Swapping side chains on a minibinder against a Flavobacterium TonB domain protein

The target was a TonB C-terminal domain-containing protein from Flavobacterium.

Target sequence: MKKFLILILICLAQNVFSQSKKEQKTPDNLRDNLENYKSEEVIIDENQIYNTAGLEILPFFPGGKDAFDRFIKENYKNPENSKIKGKVYLNFIIEKDGSLSDIKVLRDIGFDTGAEAIRVLKMSPKWSPGKQYNKAVRVLFSAPIYVNSSTK

Starting minibinder: NPPPPPLSPEQLEFFMDLDELDEEDEGLDAVIEAYRRLIREAKSPEERRVYEQYLQALEEYRRERQ

Predicted complex (target, then binder):
């Protein structure tokens, strides 16, 4: 009786290892189930980029606009010419994980103000991503950043 | 924490702060041309599509102000 139980336990342990490896190695029947998962992922379209209009949940900086403005003020280095004031207009993608990518300058005010804006946005904490039907989506975000010689 | 405010088309214009671009006609035209360049250089159909949506909105804004 006890020897019989020990043999069963050894067989179960060996079968568990084989089964988990086989499950990781995509058998044909499991591939049909994976294709259903892949079809759902493709239907979600992981590559699609949304604009901000019509989203159910908009992306936002942690703490909202005021926190974003403070983040810029705290990290943005003014150009040497302290009279430079104005707006830098940027495009960037807020990814599904809240990271920023594809940061582009639409218009700057010279004196490397666009390059500095890119540098600062690369320091950004993760944003809360936009959502459609309870799923995180990629969102193209367009916003100004204010350059003020006295704000740093 | 209150939820973030929703963005509507009118709030999208306010969020982008287009008023300063409008007062500087060269600035609005520069941003429109930047989107035309991004469309020409887009690496994927997804990027091109979303840039076209913004370009269309900006061109519509400019026409309404003329």
């Amino acid at each position: 009786m006890k020897k019989f139980l020990i043999l069963i336990l050894i067989c179960l342990a060996q079968n568990v290892f084989s089964q988990s490896k086989k499950e990781q190695k995509t058998p044909d029947n499991l591939r049909d189930n994976l294709e259903n998962y892949k079809s759902e992922e493709v239907i979600i379209d992981e590559n699609q980029i949304y604009n901000t209009a019509g989203l159910e949940i908009l992306p936002f900086f942690p703490g909202g606009k005021d926190a974003f403005d403070r983040f810029i003020k705290e990290n943005y280095k003014n150009p040497e010419n302290s009279k430079i004031k104005g707006k830098v207009y940027l495009n960037f993608i807020i990814e599904k994980d809240g990271s920023l990518s594809d940061i582009k300058v639409l218009r700057d005010i010279g004196f490397d103000t666009g390059a500095e804006a890119i540098r600062v946005l690369k320091m950004s904490p993760k944003w809360s991503p936009g959502k459609q039907y309870n799923k995180a989506v990629r969102v193209l975000f367009s916003a100004p950043i204010y350059v003020n010689s006295s704000t740093k | 924490n209150p939820p973030p405010p929703p963005l509507s088309p009118e709030q999208l214009e306010f969020f982008m702060d287009l008023d300063e671009l409008d007062e500087e006609d060269e600035g609005l035209d520069a941003v429109i041309e930047a989107y035309r360049r991004l469309i020409r250089e887009a690496k994927s159909p997804e990027e091109r599509r979303v840039y076209e949506q913004y370009l269309q909105a900006l061109e519509e804004y400019r026409r309404e102000r003329q």

All structures and binding outcomes described here were computed, and none was measured.

Trial 1. Asp17→Phe, Arg37→Ala and Leu38→Lys ranked the binder far lower than the starting design, which remained the reference. Asp17 had formed a salt bridge with target Lys87 and a hydrogen bond with target Tyr146, Leu38 had rested against target Lys104, and Arg37 had only grazed the target. The variant could not be placed reliably. Losing a charge pair and setting lysine beside lysine are both plausible causes.

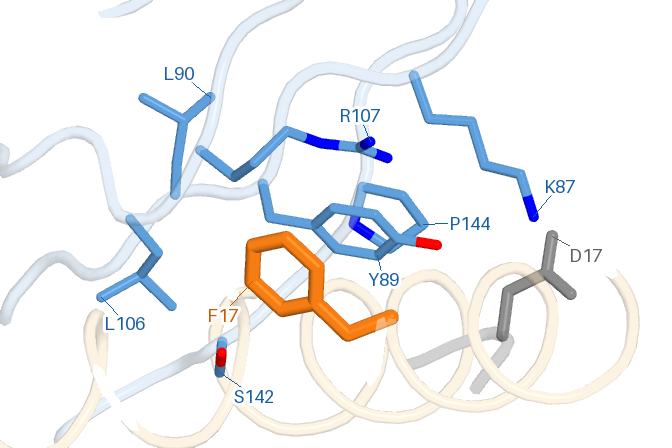
Asp17→Phe laid onto the earlier pose near target Lys87 and Tyr89, with the old side chain gray, the new one orange and target residues blue. Only one of the repeated predictions is pictured each time, with dashes for its possible hydrogen bonds; a bond that most other predictions lack is treated as absent in the text.

Trial 2. Leu7→Gly, Leu21→Ile and Glu47→Asp were predicted to be neutral. Glycine gave up the N-terminal loop's contact with target Thr52, while a shifted pose brought binder Glu13 and Phe14 against target Lys65. The other swaps conserved their chemistry: Ile21 still met target Tyr89, and Asp47 still held a negative charge near target Asp102.

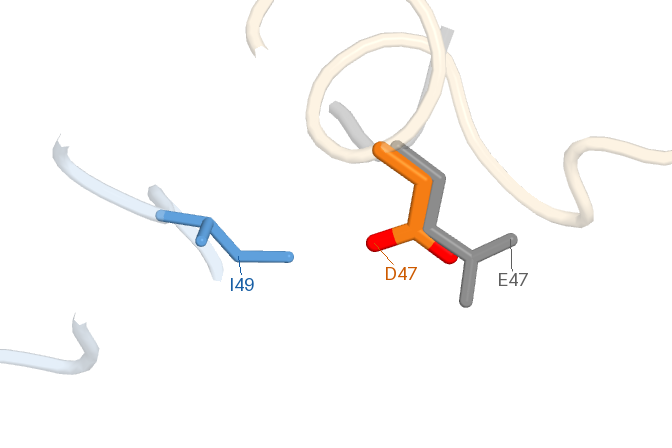
Glu47→Asp beside target Ile49, with the old binder laid onto the new pose.

Trial 3. Glu46→Leu, Glu47→Val and Tyr54→Lys, all in helix 3, left the ranking about level. Leu46 kept contact with target Asn47 but not Ile49. Lys54 only skimmed target Asn51, Leu140 and Ser142, where the tyrosine had packed. Val47 removed the like charge near target Asp102, so that relief may have offset the lost packing.

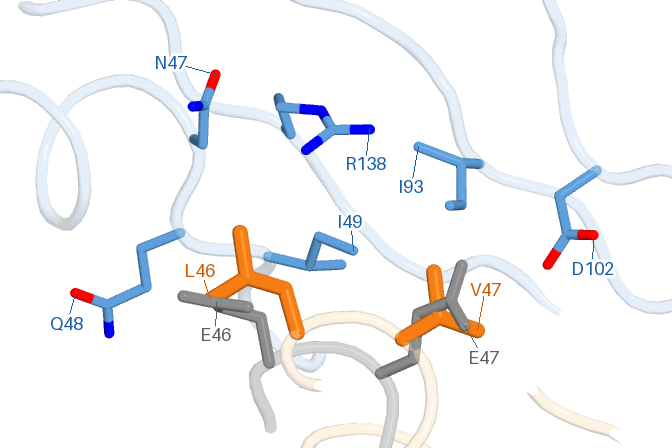
Glu46→Leu and Glu47→Val with target Asn47, Ile49, Ile93 and Asp102.

Trial 4. Pro4→Val, Phe15→Tyr and Gln53→Ile were expected to leave affinity much as it was. Val4 gained contact with target Gln48 and Tyr50, and the ring at binder position 15 moved from target Phe141 to Thr52. Isoleucine could not keep glutamine's hydrogen bond to target Asn51. These gains and losses were perhaps small, or cancelled out.

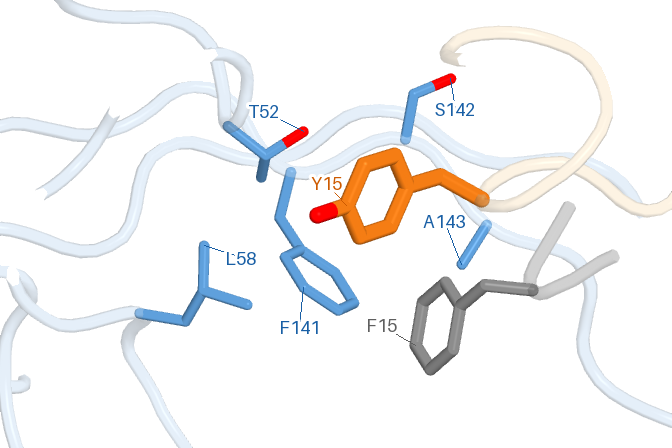
Phe15→Tyr among target Thr52, Leu58 and Phe141.

Trial 5. Ala34→Tyr, Tyr35→Gly and Leu38→Tyr were predicted to impair binding severely. In helix 2, Ala34 and Tyr35 had both lain against target Leu106, and Tyr35 had hydrogen-bonded to target Asn91 and Ser142. No dependable pose emerged. Glycine removes the ring and tends to weaken helices, and a bulky residue at 34 might crowd the target strand, but these effects were not separated.

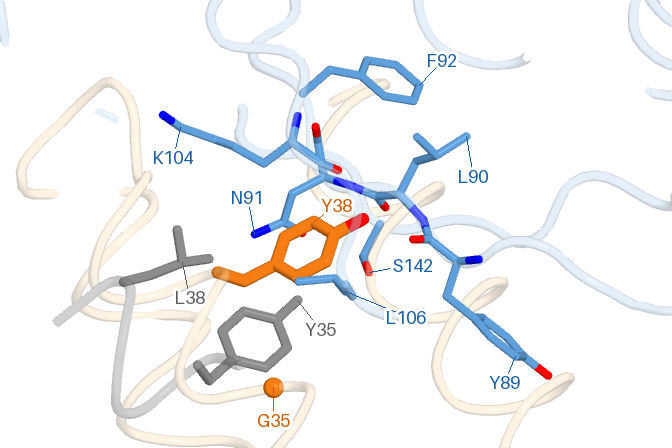
Tyr35→Gly and Leu38→Tyr laid onto the earlier pose near target Asn91, Lys104 and Leu106.

Trial 6. Glu20→Asp, Leu38→Tyr and Glu47→Val ranked higher, and all three were carried into a new reference. Asp20 preserved the salt bridge to target Lys87. Where leucine had reached only target Lys104, Tyr38 lay along Lys104, Val105 and Leu106 and hydrogen-bonded to the Val105 backbone. Tyrosine suits such a strand because it offers both a broad face and a polar tip. Val47 replaced an acid near target Asp102 with a nonpolar contact on target Ile49. Either change could have helped, and Tyr38 was evidently tolerable without its partners from trial 5.

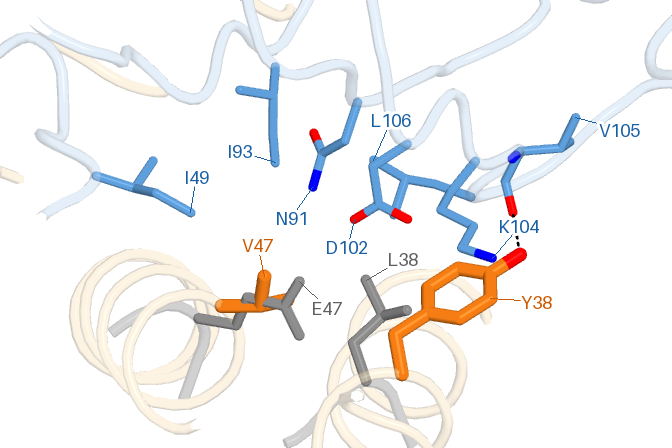
Leu38→Tyr and Glu47→Val with target Ile49, Asp102, Lys104, Val105 and Leu106.

Trial 7. With Glu26→Asn, Lys43→Arg and Glu46→Asp, the design ranked alongside the reference and was not kept. Loop positions 26 and 43 had no lasting contact with the target before or after. Asp46 met target Asn47 and Ile49 as glutamate had, leaving the interface essentially unchanged.

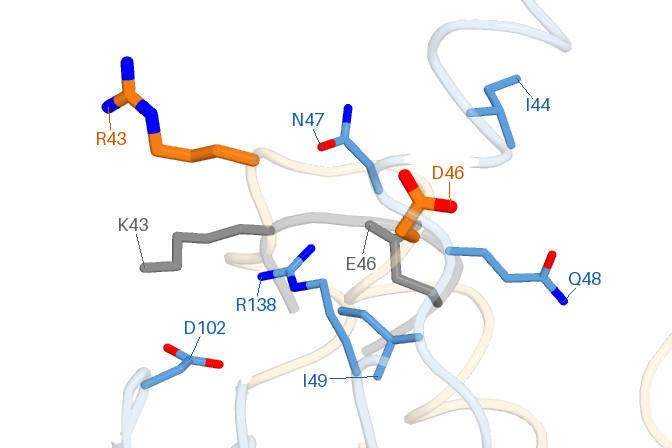
Glu46→Asp and Lys43→Arg, shown with target Asn47, Gln48 and Ile49.

Trial 8. Pro5→Leu, Tyr35→Asn and Val50→Glu were expected to reduce affinity sharply. Pro5 had touched target Gly54, Tyr35 had engaged target Asn91 and Leu106, and Val50 had nestled among target Ile49, Asn51 and Leu140. The variant's placement was too uncertain to read. Burying a charge in that largely nonpolar patch would probably be costly, and Tyr35 had again been removed in a steep decline.

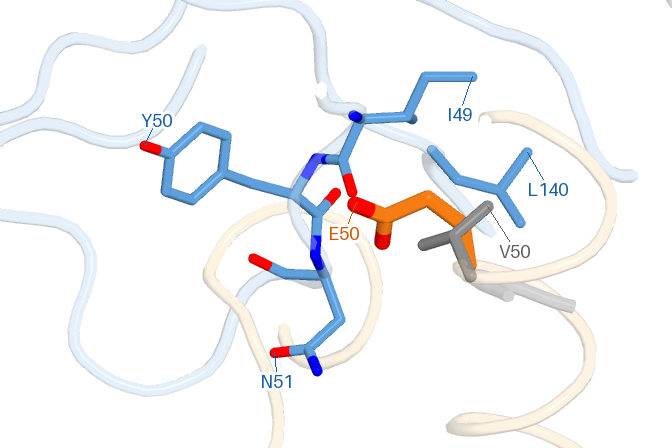
Val50→Glu laid onto the earlier pose among target Ile49, Tyr50, Asn51 and Leu140.

Trial 9. Asp20→Ala, Glu24→Met and Ala34→Thr were predicted to diminish binding. Ala20 lost the salt bridge to target Lys87, and Met24 touched target Arg107 without pairing with its charge. Thr34 added a hydrogen bond to the backbone of target Leu106. The lost charge pairs may have outweighed that addition.

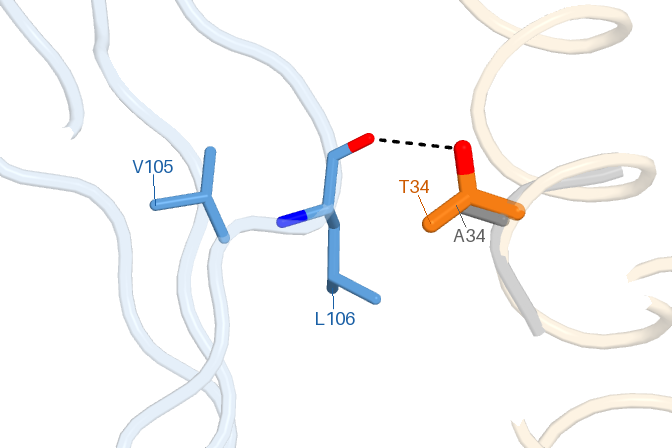
Ala34→Thr beside target Val105 and Leu106.

Trial 10. Asp20→Lys, Glu24→Leu and Ala30→Gln ranked far lower. The same salt bridges disappeared, and Gln30 only brushed target Leu106 and Arg107. The binder shifted, taking its Leu21 off target Tyr89. Together with trial 9, this suggests that the target's basic patch prefers acidic partners and may repel a lysine.

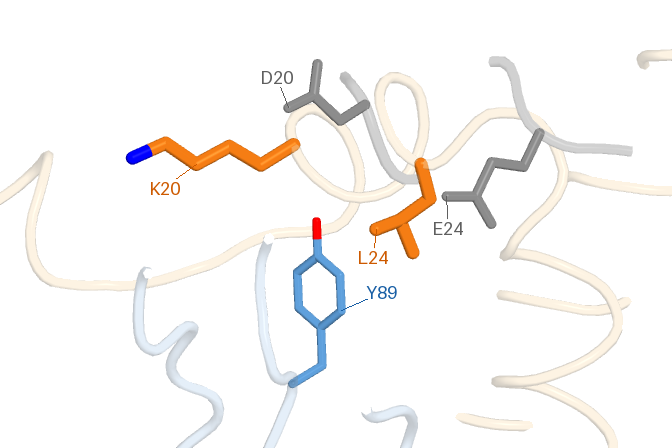
Asp20→Lys and Glu24→Leu near target Tyr89, with the old binder laid onto the new pose.

Trial 11. The predicted effect of Leu7→Asn, Arg37→Val and Tyr51→His was neutral. His51 retained tyrosine's contact with target Leu140 and hydrogen-bonded to target Asn91, so a smaller polar ring seemed acceptable. Asn7 left target Asn51 and Ala53 for a hydrogen bond to target Arg31, and Val37 stayed clear. The altered pose added contacts with target Phe60 but broke binder Asp17's salt bridge.

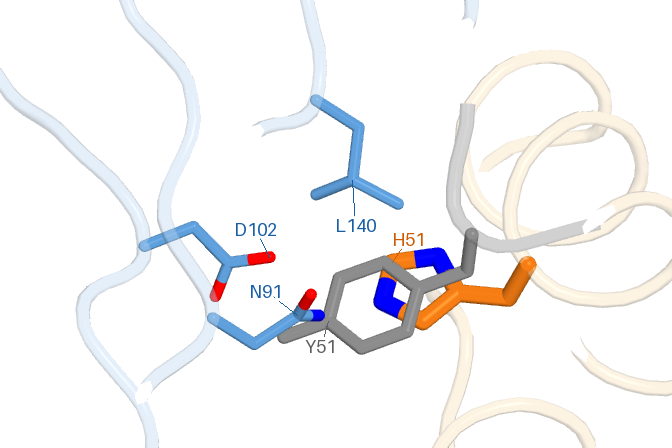
Tyr51→His near target Asn91, Asp102 and Leu140, with the old binder laid onto the new pose.

Trial 12. Asp22→Gly, Glu26→Asn and Glu46→Asp were predicted to boost binding, and this variant became the reference. Neither loop residue, 22 or 26, held the target before or after. Asp46 added contact with target Gln48, although it approached the like charge of target Asp45. The binder resettled, its Ser8 hydrogen-bonding to target Thr52 and its Gln11 to target Ser142. Because the swaps at 26 and 46 had been neutral alongside Lys43→Arg in trial 7, Gly22 is the likeliest contributor, perhaps by letting the loop reposition helix 1.

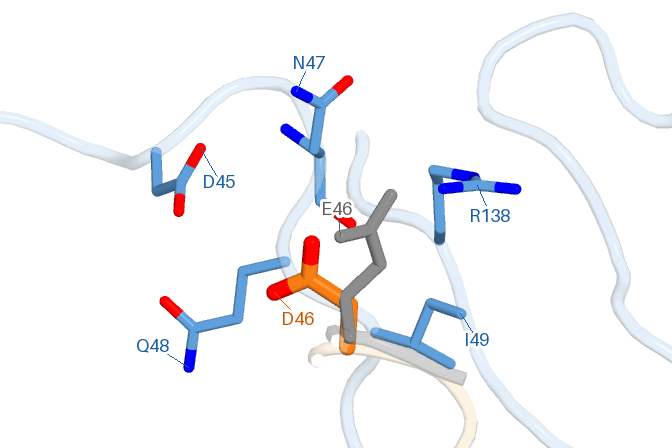
Glu46→Asp with target Asp45, Asn47, Gln48 and Ile49.

Trial 13. Phe14→Pro, Val31→Leu and Tyr51→Phe were predicted to be strongly deleterious. Phe14 had sat among target Tyr89, Leu106, Ser142, Ala143 and Pro144. Proline, which also disrupts helices, kept none of those contacts, and the hydrogen bonds from binder Ser8 and Gln11 vanished. Leu31 and Phe51 retained and extended their predecessors' packing, making position 14 the main suspect.

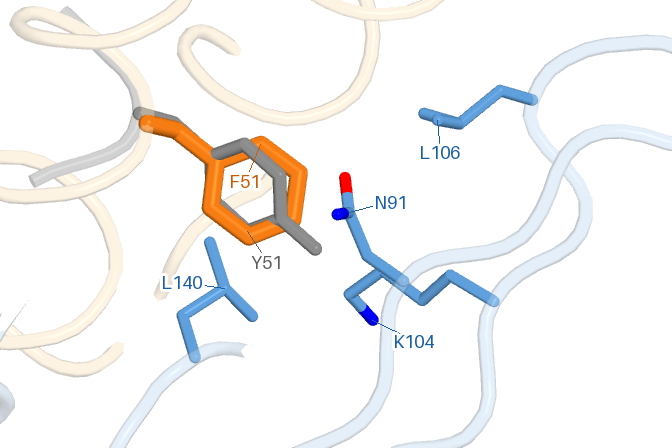
Tyr51→Phe near target Asn91, Lys104 and Leu140, with the old binder laid onto the new pose.

Trial 14. Leu18→Tyr, Tyr38→Gly and Tyr51→Asp ranked far lower. Tyr18 lost leucine's contact with target Tyr89, and Gly38 surrendered the backbone hydrogen bond and nearly all packing along target Lys104 to Leu106. Asp51 gained a hydrogen bond to target Asn91 and a salt bridge to target Lys104, but left target Leu140. The new polar links apparently could not replace so much lost packing.

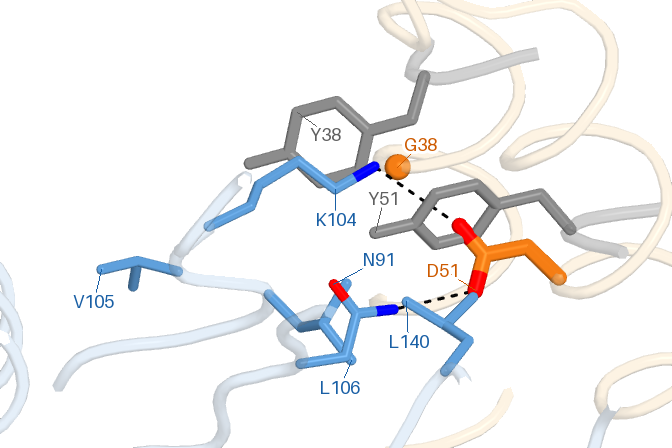
Tyr51→Asp and Tyr38→Gly with target Asn91, Lys104, Leu106 and Leu140.

Trial 15. Glu10→Asp, Glu59→Leu and Tyr61→Phe were expected to enhance affinity, and all entered the reference. Glu10 had lain against target Leu58 and Phe141, whereas the shorter Asp10 scarcely reached Phe141. Positions 59 and 61 in helix 3 remained off the interface. Binder Pro5 gained contact with target Gly54, while binder Asp17 lost a backbone hydrogen bond to target Tyr89. These contacts do not explain the improvement.

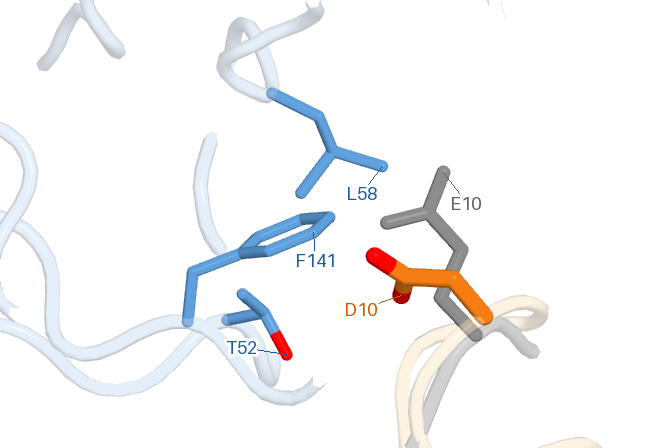
Glu10→Asp near target Thr52, Leu58 and Phe141.

Trial 16. Gln11→Tyr, Asp46→Ala and Tyr54→Phe were predicted to impair binding greatly. Tyr11 hydrogen-bonded to target Asn51 instead of Ser142, while Ala46 kept the old contacts. Lacking a hydroxyl, Phe54 lost the hydrogen bonds to the backbone of target Thr52 and Leu140, and lay against target Asn91, Leu106 and Leu140 in a shifted pose. The original bonds from positions 11 and 54 may have held the binder in register.

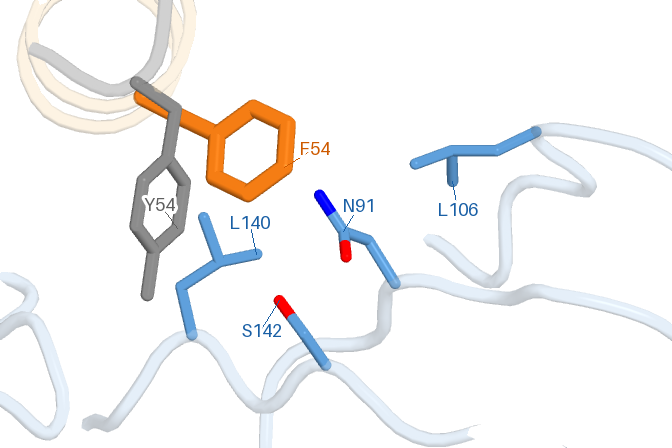
Tyr54→Phe near target Asn91, Leu106 and Leu140, with the old binder laid onto the new pose.

Trial 17. A variant carrying Pro5→His, Asp25→Gln and Tyr54→Thr ranked lower. His5 largely withdrew from target Ala53 and Gly54, and Gln25 lost the salt bridge to target Arg107. Thr54 hydrogen-bonded to target Asn51 but no longer reached Leu140 or the backbone groups that tyrosine had held. Any of these losses could have contributed.

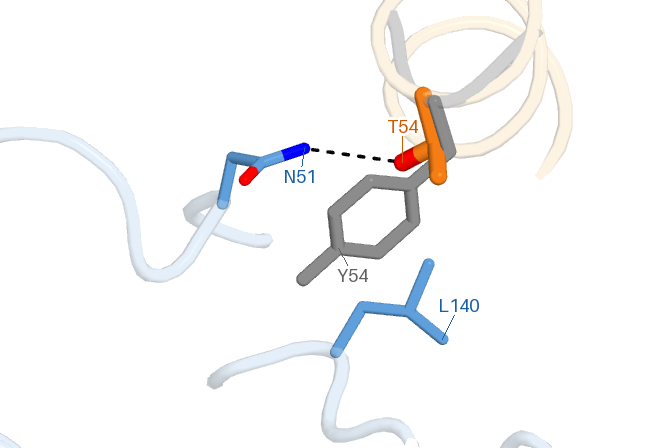
Tyr54→Thr near target Asn51 and Leu140, with the old binder laid onto the new pose.

Trial 18. Gly22→Asp, Asp46→Glu and Val47→Glu, each restoring a starting residue, were expected to reduce affinity markedly. Glu46 sat near target Asp45 and Glu47 near target Asp102, while Asp22 made no lasting contact. The pose moved, breaking the hydrogen bonds from binder Ser8 and Gln11. Charge repulsion and the loss of a flexible glycine are both reasonable explanations.

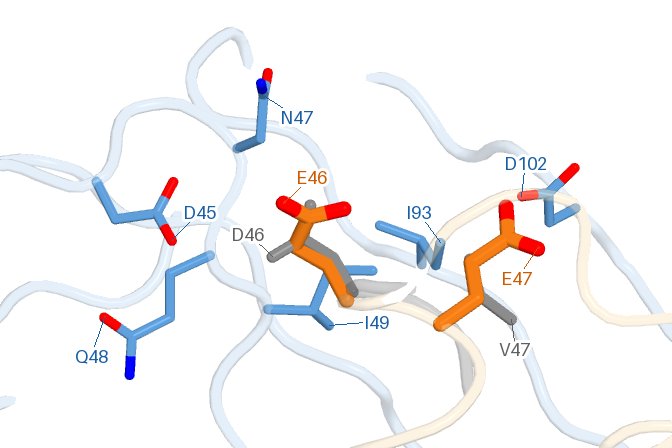
Asp46→Glu and Val47→Glu with target Asp45, Ile49 and Asp102.

The best design was the one from trial 15, which ranked far higher than the start and had a confidently predicted interface. It combined Glu20→Asp, Leu38→Tyr and Glu47→Val from trial 6, Asp22→Gly, Glu26→Asn and Glu46→Asp from trial 12, and its own Glu10→Asp, Glu59→Leu and Tyr61→Phe.

Final minibinder: NPPPPPLSPDQLEFFMDLDDLGEEDNGLDAVIEAYRRYIREAKSPDVRRVYEQYLQALLEFRRERQ

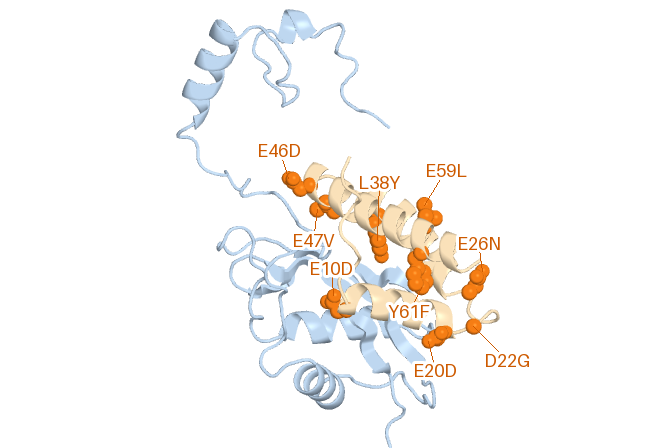
The final complex, with the target pale blue, the binder pale orange and side chains that differ from the start as orange spheres.

The predictions favored a binder that covered the target's strands with aromatic and aliphatic side chains. Binder Phe14, Leu18 and Leu21 gathered around target Tyr89, binder Val31, Ala34, Tyr35 and Tyr38 around target Leu106, and binder Val50 and Tyr51 against target Leu140, with histidine also tolerated at 51. Hydrogen bonds accompanied this packing, from binder Ser8, Gln11 and Gln53, and from Tyr38 and Tyr54 to the target backbone. Tyr54 appeared valuable in the later pose, although an early variant lost it without a net penalty.

At the edges, the predictions favored acids facing target Lys87 and Arg107, finally supplied by binder Asp17 and Asp25, along with an uncharged valine at 47 near target Asp102 and glycine at loop position 22. They argued against proline at binder position 14, small replacements for the tyrosines at 35 and 38, acids at 47, 50 or 51, and removing the acids that face the basic patch. Because the swaps always came in groups, each preference for a single position remains an inference.